# Fitting a helical minibinder to a YopX domain protein

A phenylalanine sits at the center of a run of three in one loop of the target, a YopX protein domain-containing protein. A 70-residue helical minibinder lies against this loop and the neighboring strands. All structures here are modeled, and every binding outcome is a prediction drawn from them, not a measurement.

Target sequence: MVKPNIKEHDVVEFLDDFDSIIPTHFFFAFDDKNNFKKGDRGCVINVDGEYLVHAAESLFVAELEDVEDIVKVVGSISDNNPLNLYEGEKYFLSSYKGKTIERELILDNIDKTSYLFVDEDDEYDSYLISFCYVEEGDIKEL

Starting binder sequence: PTRKEILIAVAQRQIAFIERRGDPKYDEIDADLQDTLAQAQAADENDEVTLDRAENLLIRNASKILSLAN

The binder engages the target through helix 1, helix 3 and its C-terminal tail. Each variant is built on the running best and compared with it.

## The tail and helix 3

The first variant is Ala69Asp. In the binder's tail, Ala69 makes a backbone hydrogen bond to the target's Lys112. Predicted binding moves downward. The model finds no reliable placement for the variant, perhaps because the new carboxylate is repelled by the target's nearby Asp48.

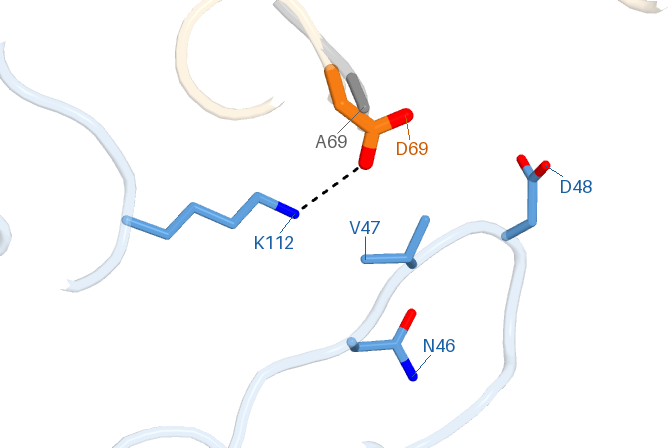
Ala69Asp beside the target's Asp48 and Lys112, with the old side chain gray, the new one orange and target residues blue. Here and below, any dashes link polar atoms that lie close in one sampled model; the description keeps to bonds found in a majority of the models.

Leu7Met/Arg60Thr/Leu66Asp alters both contacting helices. Leu7 has no stable contact, Arg60 forms salt bridges with the target's Asp108 and Glu123, and Leu66 nestles among the target's Phe27, Ile45, Asp111 and Lys112. Our model suggests that the combination severely hinders recognition, and no dependable complex emerges. Removing salt bridges and putting a charge in a partly hydrophobic pocket are both plausible causes.

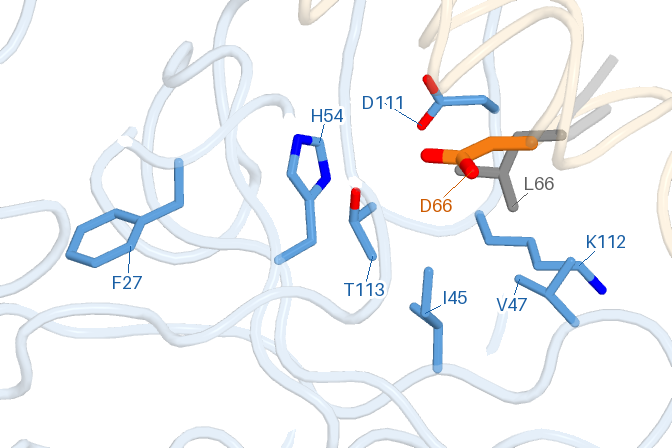
Leu66Asp with the target's Phe27, Ile45, Asp111 and Lys112.

Pro1Arg/Asn56Gly replaces a free N-terminal proline and a helix 3 asparagine that rests on the target's Tyr124 and hydrogen-bonds to its backbone. The interface is predicted to become stronger, and both substitutions enter the running best. Arg1 pairs with the target's Asp32, while Gly56 only grazes Tyr124. The binder's Leu7, Arg13 and Ala62 gain contacts with the target's Phe30, Asp32 and Phe28, respectively. The binder seems to settle differently, though neither substitution can be credited alone.

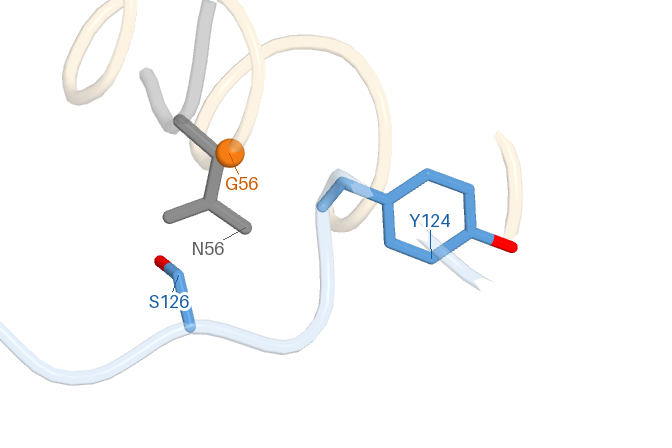
Asn56Gly beside the target's Tyr124 and Ser126.

## Around the phenylalanine loop

Arg1Val/Ile65Tyr changes the arginine paired with the target's Asp32 and a helix 3 isoleucine now lying on the target's Phe27. The expected direction for binding is downward. Val1 makes no lasting contact, while Tyr65 reaches the target's Phe26, Phe27 and Val47 and hydrogen-bonds to Asp48. Helix 1 gains contacts with the target's Phe26 and Phe28 but loses others at Ala29, Phe30 and Asp32, so the larger ring may be displacing it.

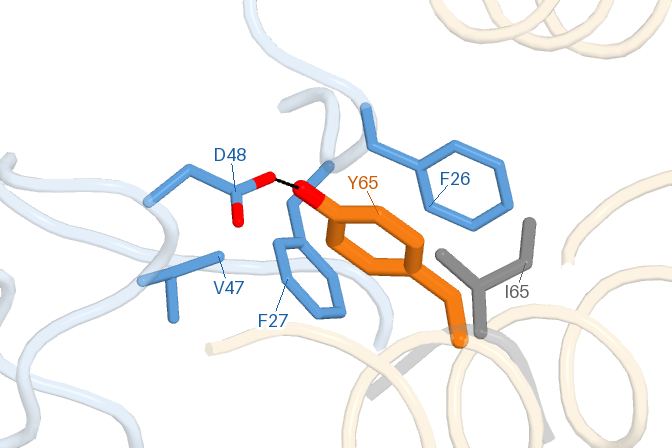
Ile65Tyr with the target's Phe26, Phe27, Val47 and Asp48.

Leu58Val/Leu66Val shortens two helix 3 leucines, the first touching the target's Phe30 and the second its Phe27, Phe28 and Asp111. The model suggests that recognition is greatly impaired and cannot dock the variant with confidence. Valine has less reach than leucine and favors helices less, which could matter at either position.

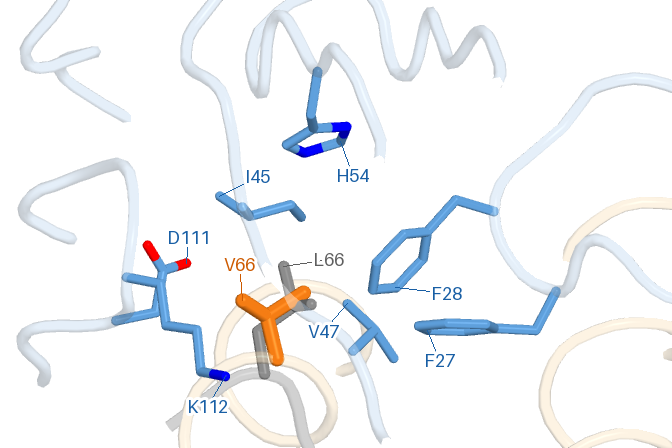
Leu66Val among the target's Phe27, Phe28, Ile45 and Asp111.

Phe17Tyr adds a hydroxyl to a helix 1 ring that contacts the target's Phe27 and Val47. Under this substitution the modeled interface becomes stronger, and Tyr17 is carried forward. The ring stays on Phe27 while the hydroxyl hydrogen-bonds to the target's Asp48. Tyrosine probably suits this spot because an aromatic surface and a carboxylate lie side by side.

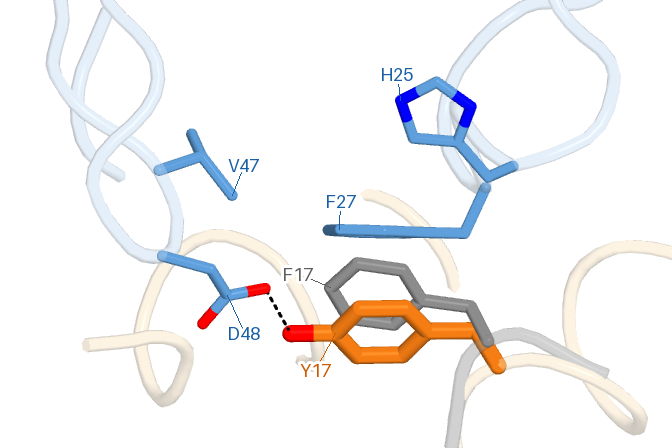
Phe17Tyr with the target's Phe27, Val47 and Asp48.

Leu66Ile exchanges isomers at a position now enclosed by the target's Phe27, Phe28, Asp111 and Lys112. Predicted binding falls sharply. Ile66 keeps the other neighbors but loses Phe28. Since hydrophobicity hardly changes, shape is the likely cause: a side chain that branches next to the backbone seems to fit poorly, consistent with the earlier valine variant.

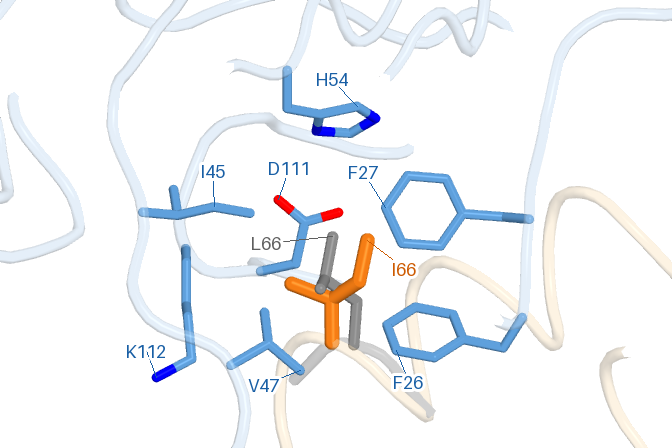
Leu66Ile with the target's Phe27, Ile45, Asp111 and Lys112.

## The Tyr124 edge and helix 1

Gln39Asp/Arg53Lys alters a helix 2 glutamine away from the interface and a helix 3 arginine lying against the target's Tyr124. Our model suggests little effect on recognition, and the running best stands. Asp39 remains out of contact and Lys53 still lies on Tyr124, so either long, basic side chain appears adequate.

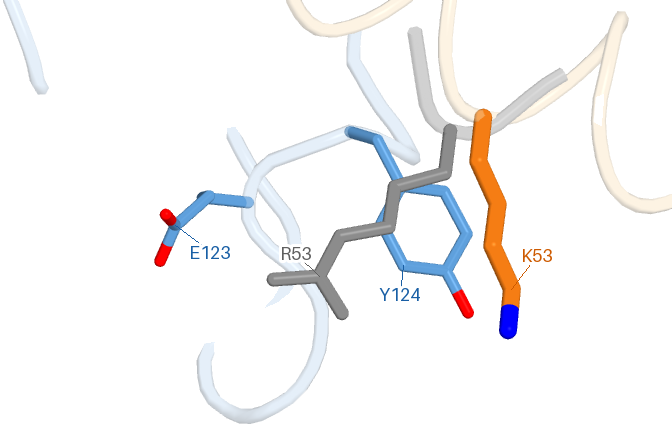
Arg53Lys beside the target's Glu123 and Tyr124.

Val10Phe/Arg21Asn/Arg53Lys combines that lysine with two changes in helix 1, where Val10 touches the target's Phe30 and Arg21 forms a salt bridge with its Asp48. The interface is expected to strengthen, and all three substitutions join the running best. Phe10 spreads across the target's Phe28, Ala29 and Phe30, Asn21 gives up the salt bridge, and Lys53 stays on Tyr124. The binder's Arg1 and Ile6 reach the target's Asp31, while its Leu58 and Ile59 leave Phe30. Broader aromatic packing is an attractive explanation, although Phe10 is not tested alone.

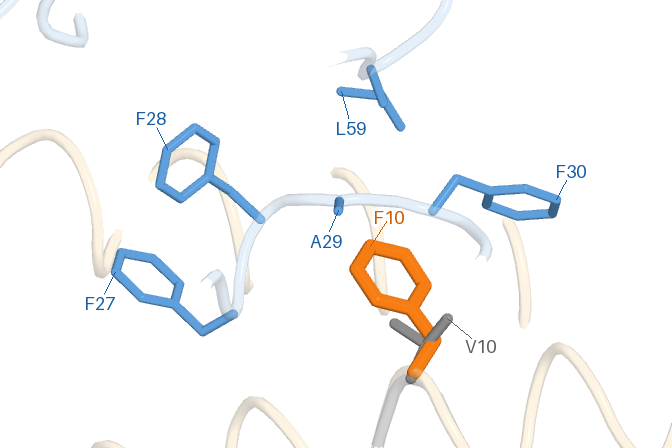
Val10Phe with the target's Phe28, Ala29 and Phe30.

## The face of helix 3

Ile65Tyr is now made by itself, again replacing an isoleucine on the target's Phe27. Predicted binding drops steeply. Tyr65 once more contacts the target's Phe26, Phe27 and Val47 and hydrogen-bonds to Asp48, but the binder's Arg1 and Ile6 lose the target's Asp31, and Phe10 loses Ala29. In both backgrounds, the ring seems to gain local contacts at the expense of how helix 1 sits.

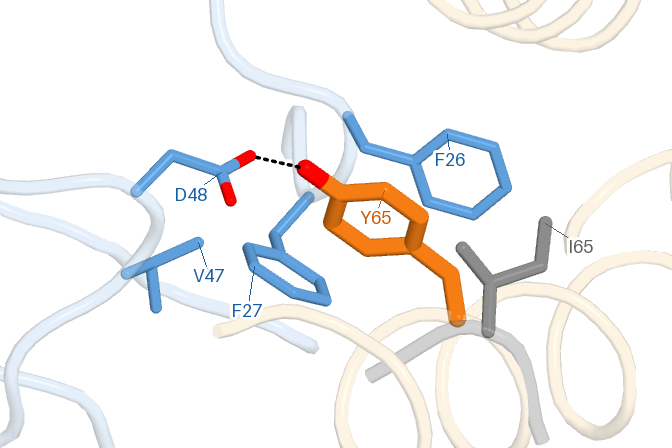
Ile65Tyr beside the target's Phe26, Phe27, Val47 and Asp48.

Ile59Phe/Lys64Arg/Leu66Met changes three helix 3 residues. The binder's Ile59 touches the target's Leu59, Lys64 holds the target's Asp108 by a salt bridge and a hydrogen bond to its backbone, and Leu66 occupies the pocket by Phe27 and Phe28. The model suggests that recognition suffers. Phe59 adds the target's Phe30, and Met66 retains the pocket contacts and adds Ile45, but Arg64 abandons Asp108 and only brushes Asn109. The lost polar anchor may outweigh the added packing, though the effects cannot be separated.

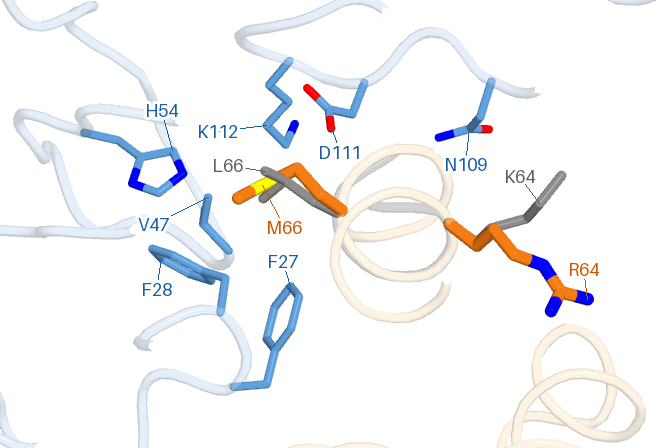
Leu66Met and Lys64Arg with the target's Phe27, Phe28, Asn109 and Asp111.

In Arg20Met/Leu57Val/Ser67Leu, the original arginine skims the target's His25, the leucine lies on its Glu123 and Tyr124, and the serine sits against its Asp111. The predicted interface becomes much weaker, with no trustworthy bound arrangement. Leu67 may crowd a charged spot that suits a small polar residue, and Val57 may fall short of its partners.

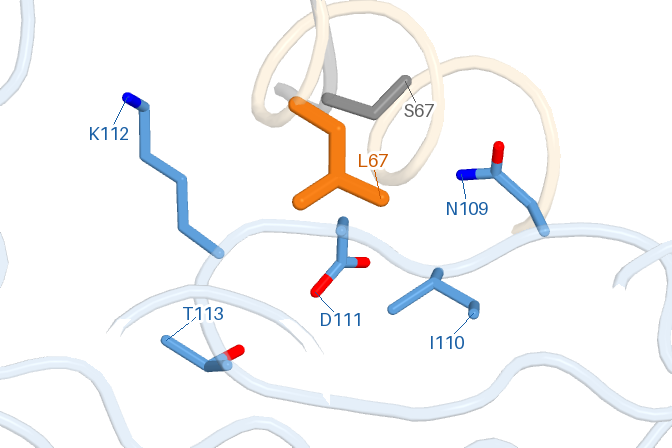
Ser67Leu, laid onto the earlier design's pose, near the target's Asn109, Asp111 and Lys112.

## Helix 1 and the chain ends

Arg1Gln/Arg13Tyr/Tyr17Asp changes three residues facing the target. Arg1 pairs with the target's Asp31 and Asp32, Arg13 hydrogen-bonds to the backbone of its Ala29 and Phe30, and Tyr17 spans its Phe27 and Asp48. Computed binding moves downward. Gln1 is disengaged, Tyr13 turns to the target's Pro23 and Thr24, and Asp17 scarcely reaches His25. The binder's Phe10 also loses Ala29 and Phe30, suggesting that helix 1 as a whole has loosened.

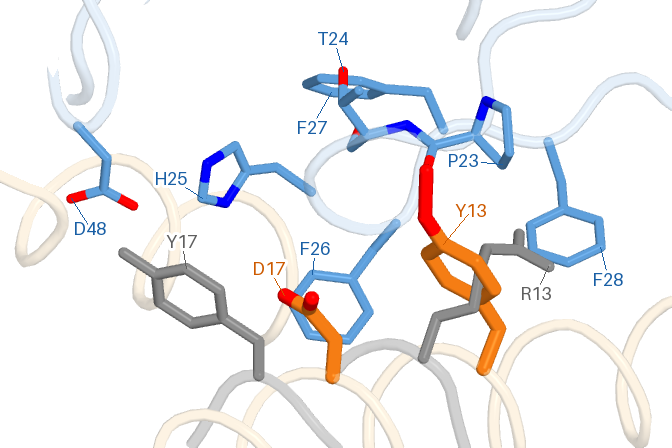
Arg13Tyr and Tyr17Asp with the target's Pro23, Thr24, His25, Phe27 and Asp48.

Arg1Gln/Leu7Asn replaces the same arginine together with a leucine resting on the target's Phe30. Our model suggests that recognition is essentially unaffected, and neither substitution is kept. Gln1 makes no stable contact and Asn7 only skirts Phe30, while the binder's Phe10 and Ile59 pick up hydrophobic contacts. The terminal salt bridges therefore look dispensable here, which points to positions 13 and 17 as the likelier trouble in the preceding variant.

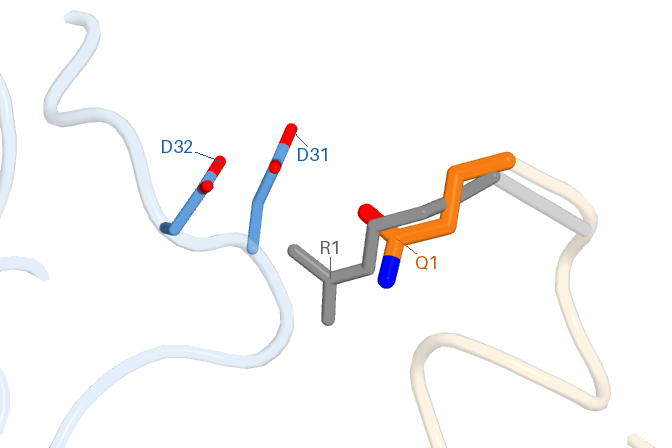
Arg1Gln beside the target's Asp31 and Asp32.

Lys53Trp/Asn70Leu enlarges the residue on the target's Tyr124 and replaces the C-terminal asparagine, whose backbone hydrogen-bonds to the backbone of the target's Asp48. The interface is expected to become far weaker, and the model cannot settle on a bound position. Leucine could in principle keep a backbone bond, so the contacts do not explain the loss or show which substitution causes it.

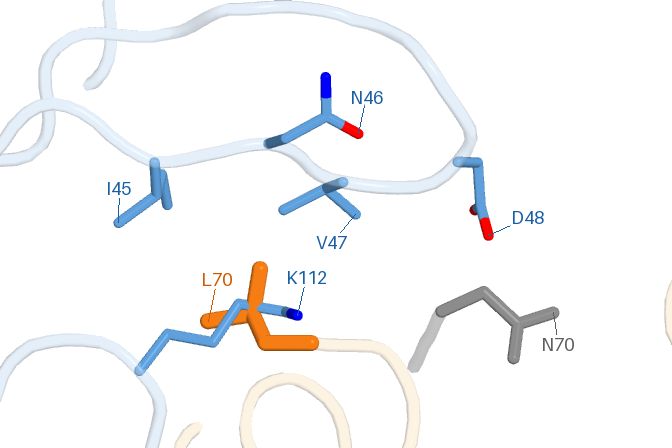
Asn70Leu, laid onto the earlier design's pose, near the target's Val47, Asp48 and Lys112.

Arg20Pro replaces a helix 1 arginine that has only a glancing contact with the target's His25. Predicted binding shows no clear movement, and the running best is retained. Pro20 has no steady partner on the target. Proline usually disrupts helices, but this position may be peripheral enough to tolerate it.

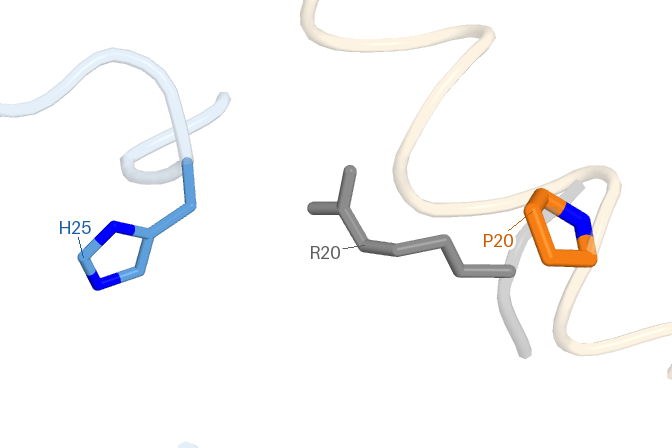
Arg20Pro beside the target's His25.

Ile6Leu changes a helix 1 residue that touches the target's Phe30 and Asp31. The model suggests about the same recognition, so Ile6 stays. Leu6 keeps Phe30 and loses Asp31, while the binder's Phe10 gains the target's Leu59. This position appears less particular about shape than position 66, where the reverse exchange is costly.

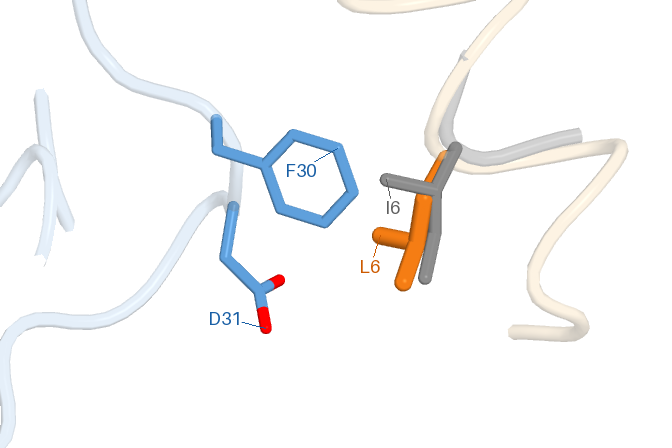
Ile6Leu with the target's Phe30 and Asp31.

## What the target wants from a binder

The best design overall carries Pro1Arg/Val10Phe/Phe17Tyr/Arg21Asn/Arg53Lys/Asn56Gly. It is predicted to bind far better than the starting design, through a confidently modeled interface.

Best binder sequence: RTRKEILIAFAQRQIAYIERNGDPKYDEIDADLQDTLAQAQAADENDEVTLDKAEGLLIRNASKILSLAN

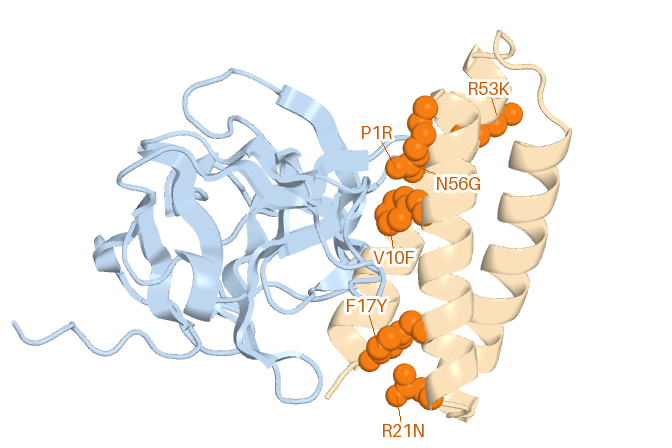
The whole final complex, with the target pale blue, the binder pale orange and side chains that differ from the start as orange spheres.

The predictions favor a binder that covers the target's phenylalanine loop with closely fitted side chains. Binder position 66 does best with leucine against the target's Phe27 and Phe28, and position 65 prefers isoleucine to tyrosine. Tyrosine at 17 serves both Phe27 and Asp48 of the target. The best design also has phenylalanine at 10 across the target's Phe28 to Phe30, with arginine at 13 bonding to the loop's backbone.

Beside this core, the predictions favor keeping the binder's Arg60 and Lys64 opposite the target's acidic Asp108 and Glu123, along with Ser67 and the tail's Ala69 and Asn70, although most of this evidence comes from combined substitutions. Binder positions 1, 6, 7, 20 and 39 look more permissive, and 53 accepts arginine or lysine. The main things to avoid are isoleucine and probably valine or aspartate at 66, a bulky ring at 65, and aspartate at 69.